User: The target is the tetracycline repressor protein TetR from Alphaproteobacteria.

Target sequence: MSSGRLIGRPQKGSRSISREHILSTALPLLNEQGLEAVSFRRLADALNVTAMAIKYHVGSHRSLIAALIRTAFEGTLTHIEGNTPEERLRHILSTYCTRALENANVVRCILNDPSLMSGEVVTVTEEIRKNTRMLNDGDEQDVLLNLLVDYTHGFVFSAVAAPSNHGLTLDDYLRSVDWVLKAGQSAQVSN

Starting minibinder: MRPFDWLFEYLRERVGGKSEEELDRLERTFFDLADAVEEGDKEKVKKKLDEALEAFQDFVQKNPDLTKDEILLIGAAIASVMRNYREKMQ

Folding the sequences together gives this model.
Amino acid sequence: MSSGRLIGRPQKGSRSISREHILSTALPLLNEQGLEAVSFRRLADALNVTAMAIKYHVGSHRSLIAALIRTAFEGTLTHIEGNTPEERLRHILSTYCTRALENANVVRCILNDPSLMSGEVVTVTEEIRKNTRMLNDGDEQDVLLNLLVDYTHGFVFSAVAAPSNHGLTLDDYLRSVDWVLKAGQSAQVSN
Amino acid sequence: MRPFDWLFEYLRERVGGKSEEELDRLERTFFDLADAVEEGDKEKVKKKLDEALEAFQDFVQKNPDLTKDEILLIGAAIASVMRNYREKMQ
């Protein structure tokens, strides 16, 4: 007989933790230290539990990253304000850009593997599309949608690269968005 | 000519030799990323995007006189490459 289990001896890291506690710990680590900081081993060490306890709550590492993406953008659509598609777009994009700036390494994960995009990010994109399609020409080829999304990601990359002494602000982002939305209205009229 | 050659020609004149090493790395990593996207190799794209973003940050930090518009132009170029990747992987 090789070895038996000791009856009554607790396993290290067997205390109860929640999926929410894992995600709230992992998201700051991802954002501050990058994808390698959120391996199951690193999370287990940070939470003083076993890697198996992490896997039990989140499943695969891929599932963990997908959950972090959802957590980062959860609530983006909760308080959409505006009487026009342009005003609603401005509000959604302001909130999305703010969340993306707080979570730039989550944005990198989405861009590196778009199949991780699910849940709230897909819903945010569809709400943006709904409003770009309410403009006069219907945005049938998603030209305005793609411009706004690409500019937002480019702005996030630029703001991360440019520390505060270069002065990239949310106000700078929104001025550009406002110009694009006005140009979109002019193009609709000339159709 | 490659897309965005005009950007790196502009940036080369803009920095006037002060950060040629950082600009050369940014240009190299940018086009390596574009090549990885053309190939559709997920692991290569992940590595090359990380390298391009690091080179971007280093270049900006070495050039405090760059304007907001110049910084945004580089960021937009990287985002454009990544939209091409997203479309290719559909």

All structures and binding effects here are computed, not measured.

The first round swaps the binder's isoleucine 71 to glutamine. In helix 4, Ile71 rests against target Ser158, Ala162 and His166, with a backbone hydrogen bond to Ser158. Is the variant predicted to bind worse than the starting design?

Expert: Yes, worse. Gln71 keeps the hydrogen bond but loses the packing, and binder contacts elsewhere with target His166 and Gly167 disappear. A polar amide probably suits this spot less than a hydrocarbon. The start remains the running best.

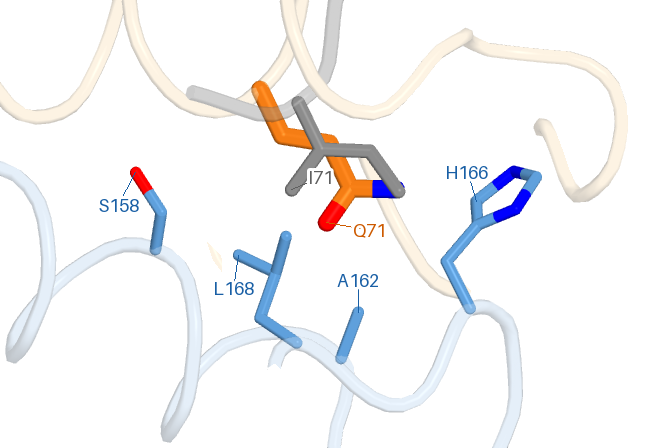
Isoleucine 71 to glutamine, with the old side chain gray, the new one orange, and target Ser158, Ala162, His166 and Leu168 blue. The close-ups each come from a single predicted structure, whose polar contacts are dashed; a bond that most other predictions lack is treated as absent in the text.

User: In binder helix 3, Leu49 only grazes target Asn112. Does swapping leucine 49 to phenylalanine retain, exceed or fall short of the running best's predicted binding?

Expert: It exceeds it, and the swap is kept. Phe49 lies against target Arg108, Leu111, Asn112 and Phe157, although binder Val60 loses target His166. The larger ring seems to fill space that leucine leaves empty.

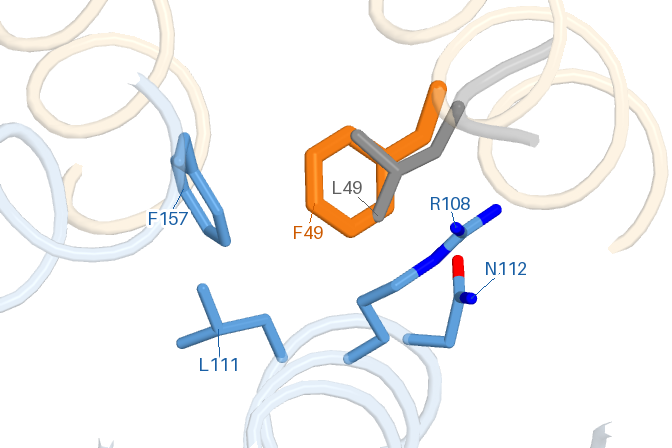
Leucine 49 to phenylalanine, with target Arg108, Leu111, Asn112 and Phe157.

User: Binder Phe56, in helix 3, touches target Phe157, Ser158 and Ala161. Is phenylalanine 56 to histidine a predicted gain in affinity?

Expert: No, it reduces modelled affinity, so Phe56 stays. His56 loses target Phe157, and new backbone hydrogen bonds from binder Pro64 and Leu66 to target His166 apparently don't compensate. The smaller, more polar ring may cover this patch less well.

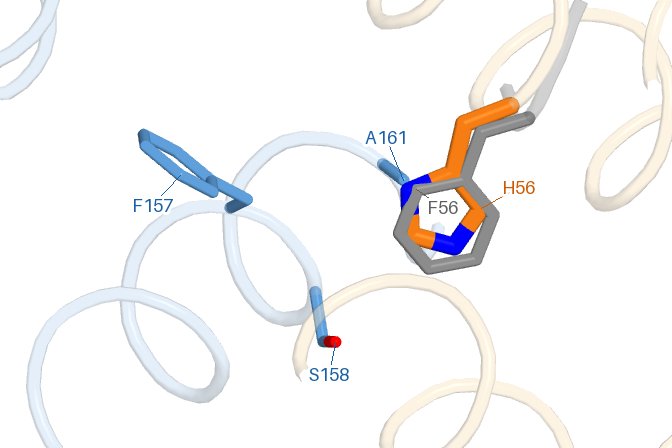
Phenylalanine 56 to histidine, with target Phe157, Ser158 and Ala161.

User: Binder Ile71 now has its packing and backbone hydrogen bond at target Ser158. True or false: swapping isoleucine 71 to alanine gives looser predicted binding than the running best.

Expert: True, it is predicted to bind far less tightly. Ala71 keeps only the hydrogen bond, while binder Val60 gains target Ala162. As with glutamine, the result suggests that isoleucine's nonpolar bulk matters.

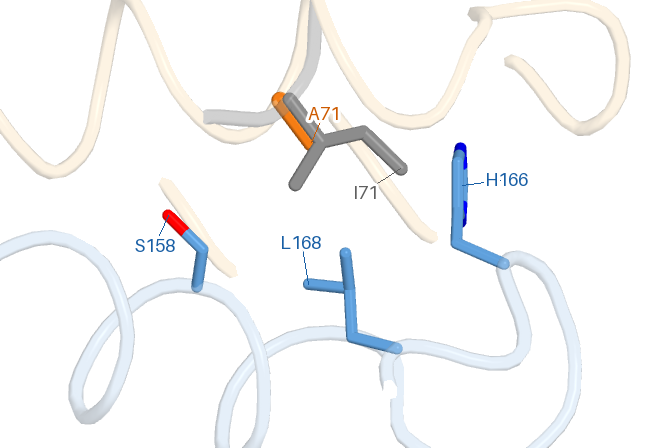
Isoleucine 71 to alanine, with target Ser158, His166 and Leu168.

User: Binder Phe49 sits against target Arg108, Leu111, Asn112 and Phe157. Is the phenylalanine 49 to asparagine variant predicted to bind worse than the running best?

Expert: Yes, far worse. Asn49 trades that packing for a hydrogen bond to target Asn112, and binder Val60 loses target Ala161. Together with leucine, this points to a site that rewards a large hydrophobic side chain.

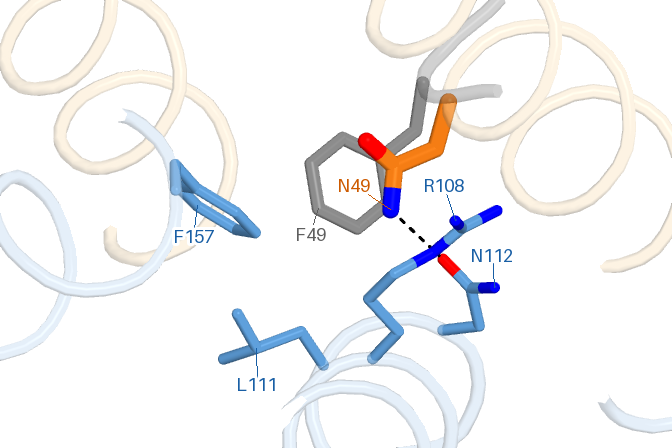
Phenylalanine 49 to asparagine, with target Arg108, Leu111, Asn112 and Phe157.

User: In binder helix 4, Ala76 scarcely reaches target Gly154. Determine whether alanine 76 to valine retains, exceeds or falls short of the running best's computed binding.

Expert: It exceeds it, so Val76 joins Phe49 in the running best. Valine nestles against target Tyr151 and Gly154. Glycine has no side chain, which probably leaves a hollow for valine's methyl groups.

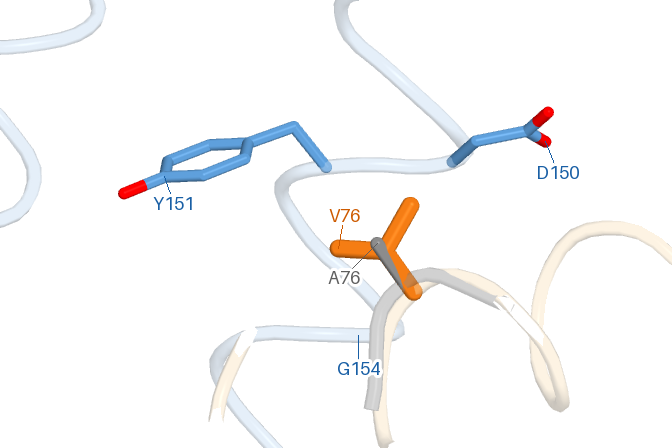
Alanine 76 to valine, with target Asp150, Tyr151 and Gly154.

User: Binder Phe56 still touches target Phe157, Ser158 and Ala161. On this new running best, is phenylalanine 56 to histidine expected to raise affinity?

Expert: No, predicted affinity is about unchanged, and Phe56 stays. His56 again loses target Phe157, while binder Leu72 gains target Tyr151. Histidine's cost may depend on the surrounding design, though the contacts don't clearly explain the difference.

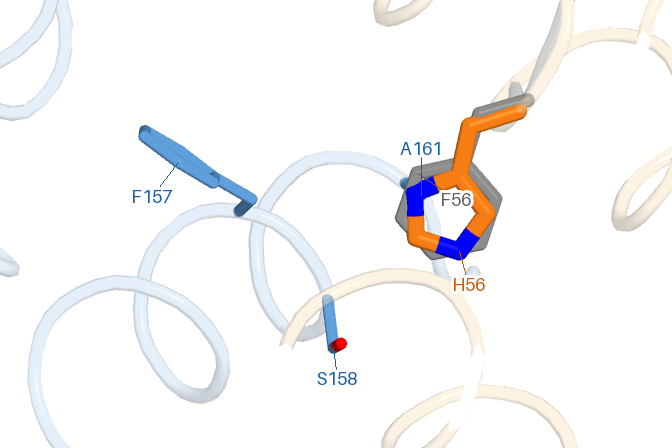
Phenylalanine 56 to histidine, beside target Phe157, Ser158 and Ala161.

User: Binder Ala79, in helix 4, meets target Asp150, His153 and Phe157. True or false: the alanine 79 to glycine variant is modelled to bind less tightly than the running best.

Expert: True, by a wide margin. Gly79 has no lasting target contact, and binder Ile78 loses target Phe157. Alanine's methyl likely fills a snug space, and glycine may also destabilize the helix.

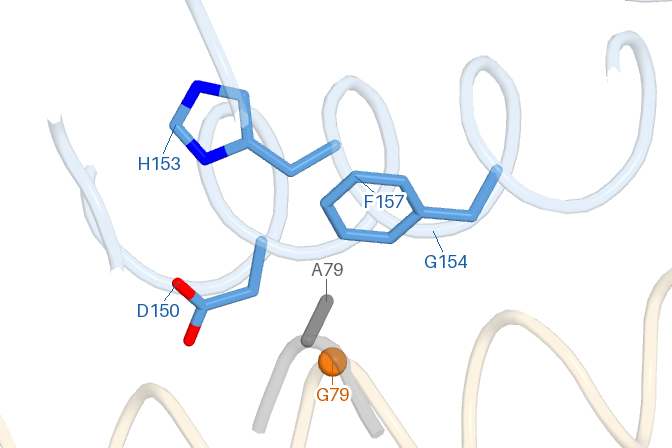
Alanine 79 to glycine, with target Asp150, His153, Gly154 and Phe157.

User: Binder Leu53, in helix 3, leans on target Arg108 and Phe157. Does leucine 53 to tyrosine make predicted binding worse than the running best's?

Expert: Yes, worse. Tyr53 has the same partners, while binder Ile78 parts from target Phe157. The contacts offer little explanation, but the bigger ring may crowd a space that leucine already fills.

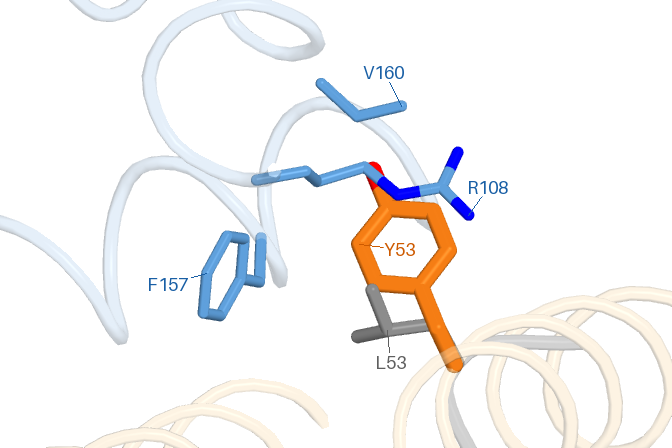
Leucine 53 to tyrosine, with target Arg108, Phe157 and Val160.

User: This round pairs leucine 72 to methionine with arginine 83 to methionine, both in binder helix 4. Leu72 touches target Phe155, Ser158 and Leu168; Arg83 touches target Asn146 and forms a salt bridge with Asp150. Does the variant retain, exceed or fall short of the running best's predicted binding?

Expert: It falls short. Met72 exchanges target Ser158 for Tyr151, and Met83 touches target Val149 and Asp150 without the bridge. Binder Ser80 gains a backbone hydrogen bond to target Asp150, while binder Ile78 and Ala79 lose target Phe157 and Asp150, respectively. Losing the charge pair may hurt, but neither swap is isolated.

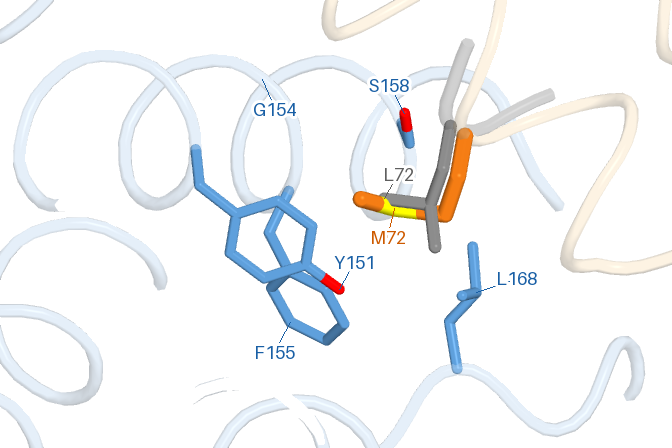
Leucine 72 to methionine, with target Tyr151, Gly154, Phe155, Ser158 and Leu168.

User: Leu66, in a binder loop, just brushes target His166. Is leucine 66 to methionine a predicted gain-of-affinity swap?

Expert: No, computed affinity is essentially unchanged, so Leu66 stays. Met66 makes a backbone hydrogen bond to target His166, which seems to add little.

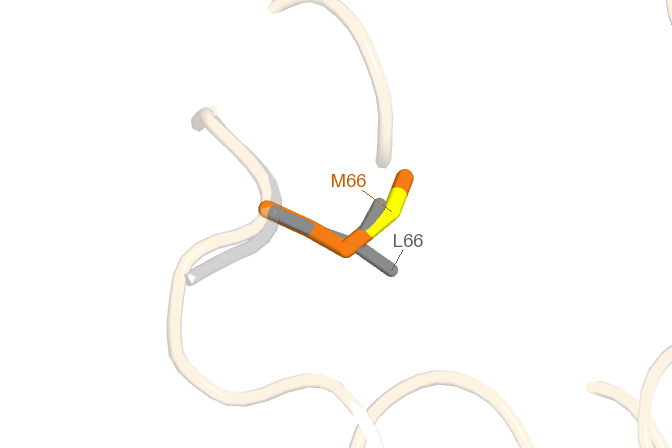
Leucine 66 to methionine, with no target residue near enough to draw.

User: In binder helix 3, Asp50 forms a salt bridge with target Arg108, and Gln57 touches target Ala161. True or false: aspartate 50 to glutamate plus glutamine 57 to leucine gives weaker predicted binding than the running best.

Expert: True, it is modelled to bind less tightly. Leu57 still touches target Ala161, but Glu50 only skims target Arg108 and Asn112. The longer acid may be poorly placed for the bridge, though either swap could be responsible.

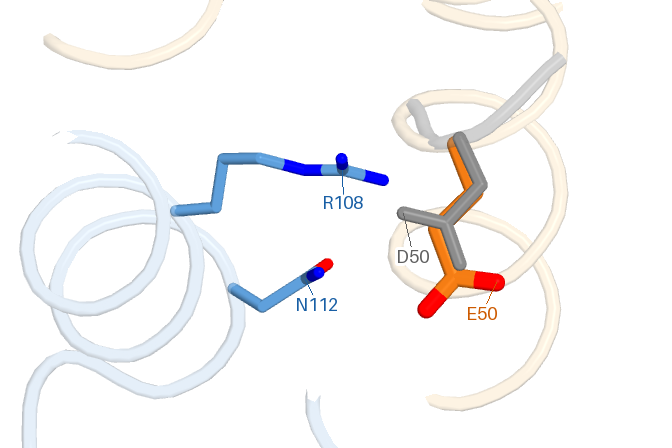
Aspartate 50 to glutamate, with target Arg108 and Asn112.

User: Binder Arg83 lies against target Asn146 and Asp150, pairing with the latter's charge. Is the arginine 83 to histidine variant predicted to bind worse than the running best?

Expert: No, they're comparable, and Arg83 stays. His83 keeps both partners and hydrogen-bonds to target Asp150. That aspartate loses binder Ala79 but gains a salt bridge from binder Arg86, which may make up for the missing one.

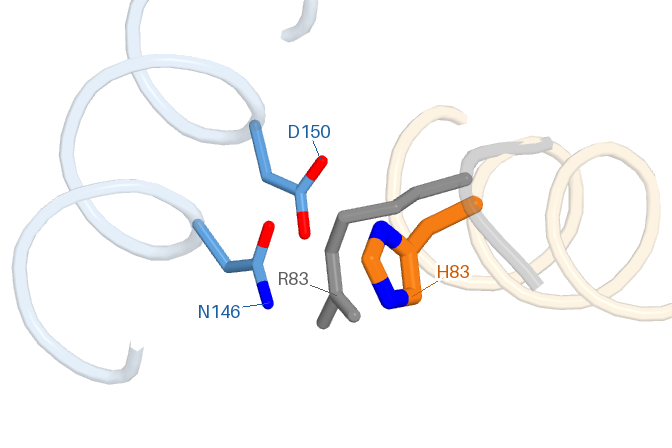
Arginine 83 to histidine, with target Asn146 and Asp150.

User: Binder Phe56 covers target Phe157, Ser158 and Ala161. Determine whether phenylalanine 56 to threonine retains, exceeds or falls short of the running best's modelled binding.

Expert: It falls far short. Thr56 hardly reaches target Ala161, and binder Ile78 loses target Phe157. Size probably matters here, since histidine's ring preserves part of the packing and costs less or nothing.

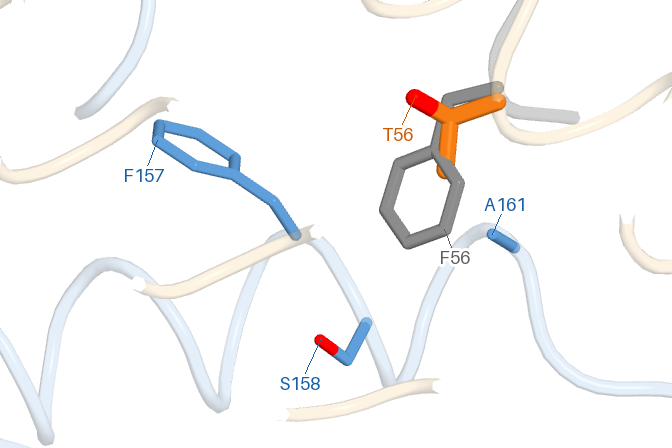
Phenylalanine 56 to threonine, with target Phe157, Ser158 and Ala161.

User: Binder Gln61, in helix 3, makes only glancing contact with target Ala161, while binder Leu72 touches target Phe155, Ser158 and Leu168. Is glutamine 61 to histidine plus leucine 72 to isoleucine a predicted gain in affinity?

Expert: Yes, predicted affinity improves, and both swaps are kept. His61 hydrogen-bonds to the backbone of target Ala161 and rests on Pro163. Ile72 meets target Tyr151, Phe155 and Leu168. Either swap could supply the gain. Binder Ile78 loses target Phe157 here too, so that contact seems dispensable.

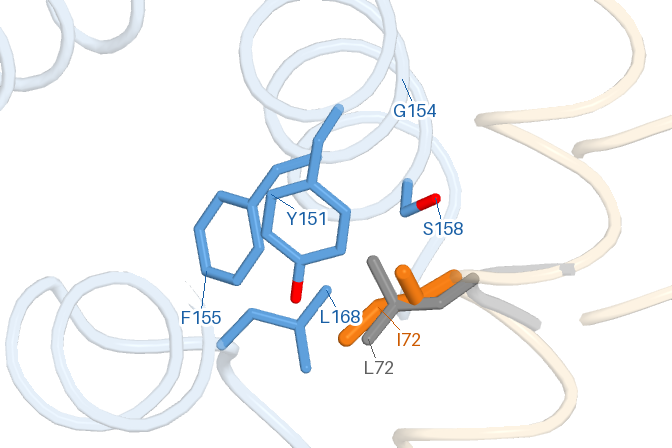
Leucine 72 to isoleucine, with target Tyr151, Gly154, Phe155, Ser158 and Leu168.

User: Which design is best overall?

Expert: The one carrying leucine 49 to phenylalanine, glutamine 61 to histidine, leucine 72 to isoleucine and alanine 76 to valine. It is predicted to bind far better than the start, with a confidently modelled interface.

Its sequence: MRPFDWLFEYLRERVGGKSEEELDRLERTFFDLADAVEEGDKEKVKKKFDEALEAFQDFVHKNPDLTKDEIILIGVAIASVMRNYREKMQ

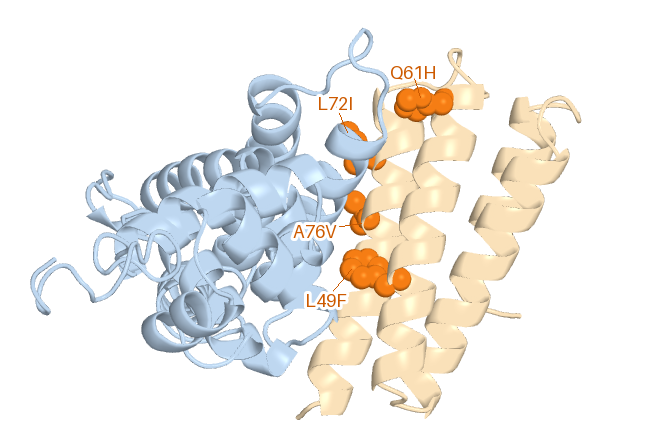
The final complex, with the target pale blue, the binder pale orange and side chains that differ from the start as orange spheres.

User: What does this target want from a binder?

Expert: The predictions favor closely fitted hydrophobic side chains on binder helices 3 and 4. Around target Phe157, that means large aromatic rings at binder positions 49 and 56, leucine at 53 and alanine at 79. They also favor branched nonpolar residues: binder Ile71 against target Ser158, and binder Val76 against target Tyr151 and Gly154. Binder His61 and Ile72 are supported only as a pair.

Among polar contacts, they favor a partner for target Asp150, with arginine or histidine serving at binder position 83, and more tentatively binder Asp50 opposite target Arg108.

They disfavor small or polar replacements at binder positions 49 and 71, threonine at 56, glycine at 79 and tyrosine at 53. Histidine at 56 is neutral at best. Added bulk looks most useful where a nonpolar side chain on either helix only just reaches the target.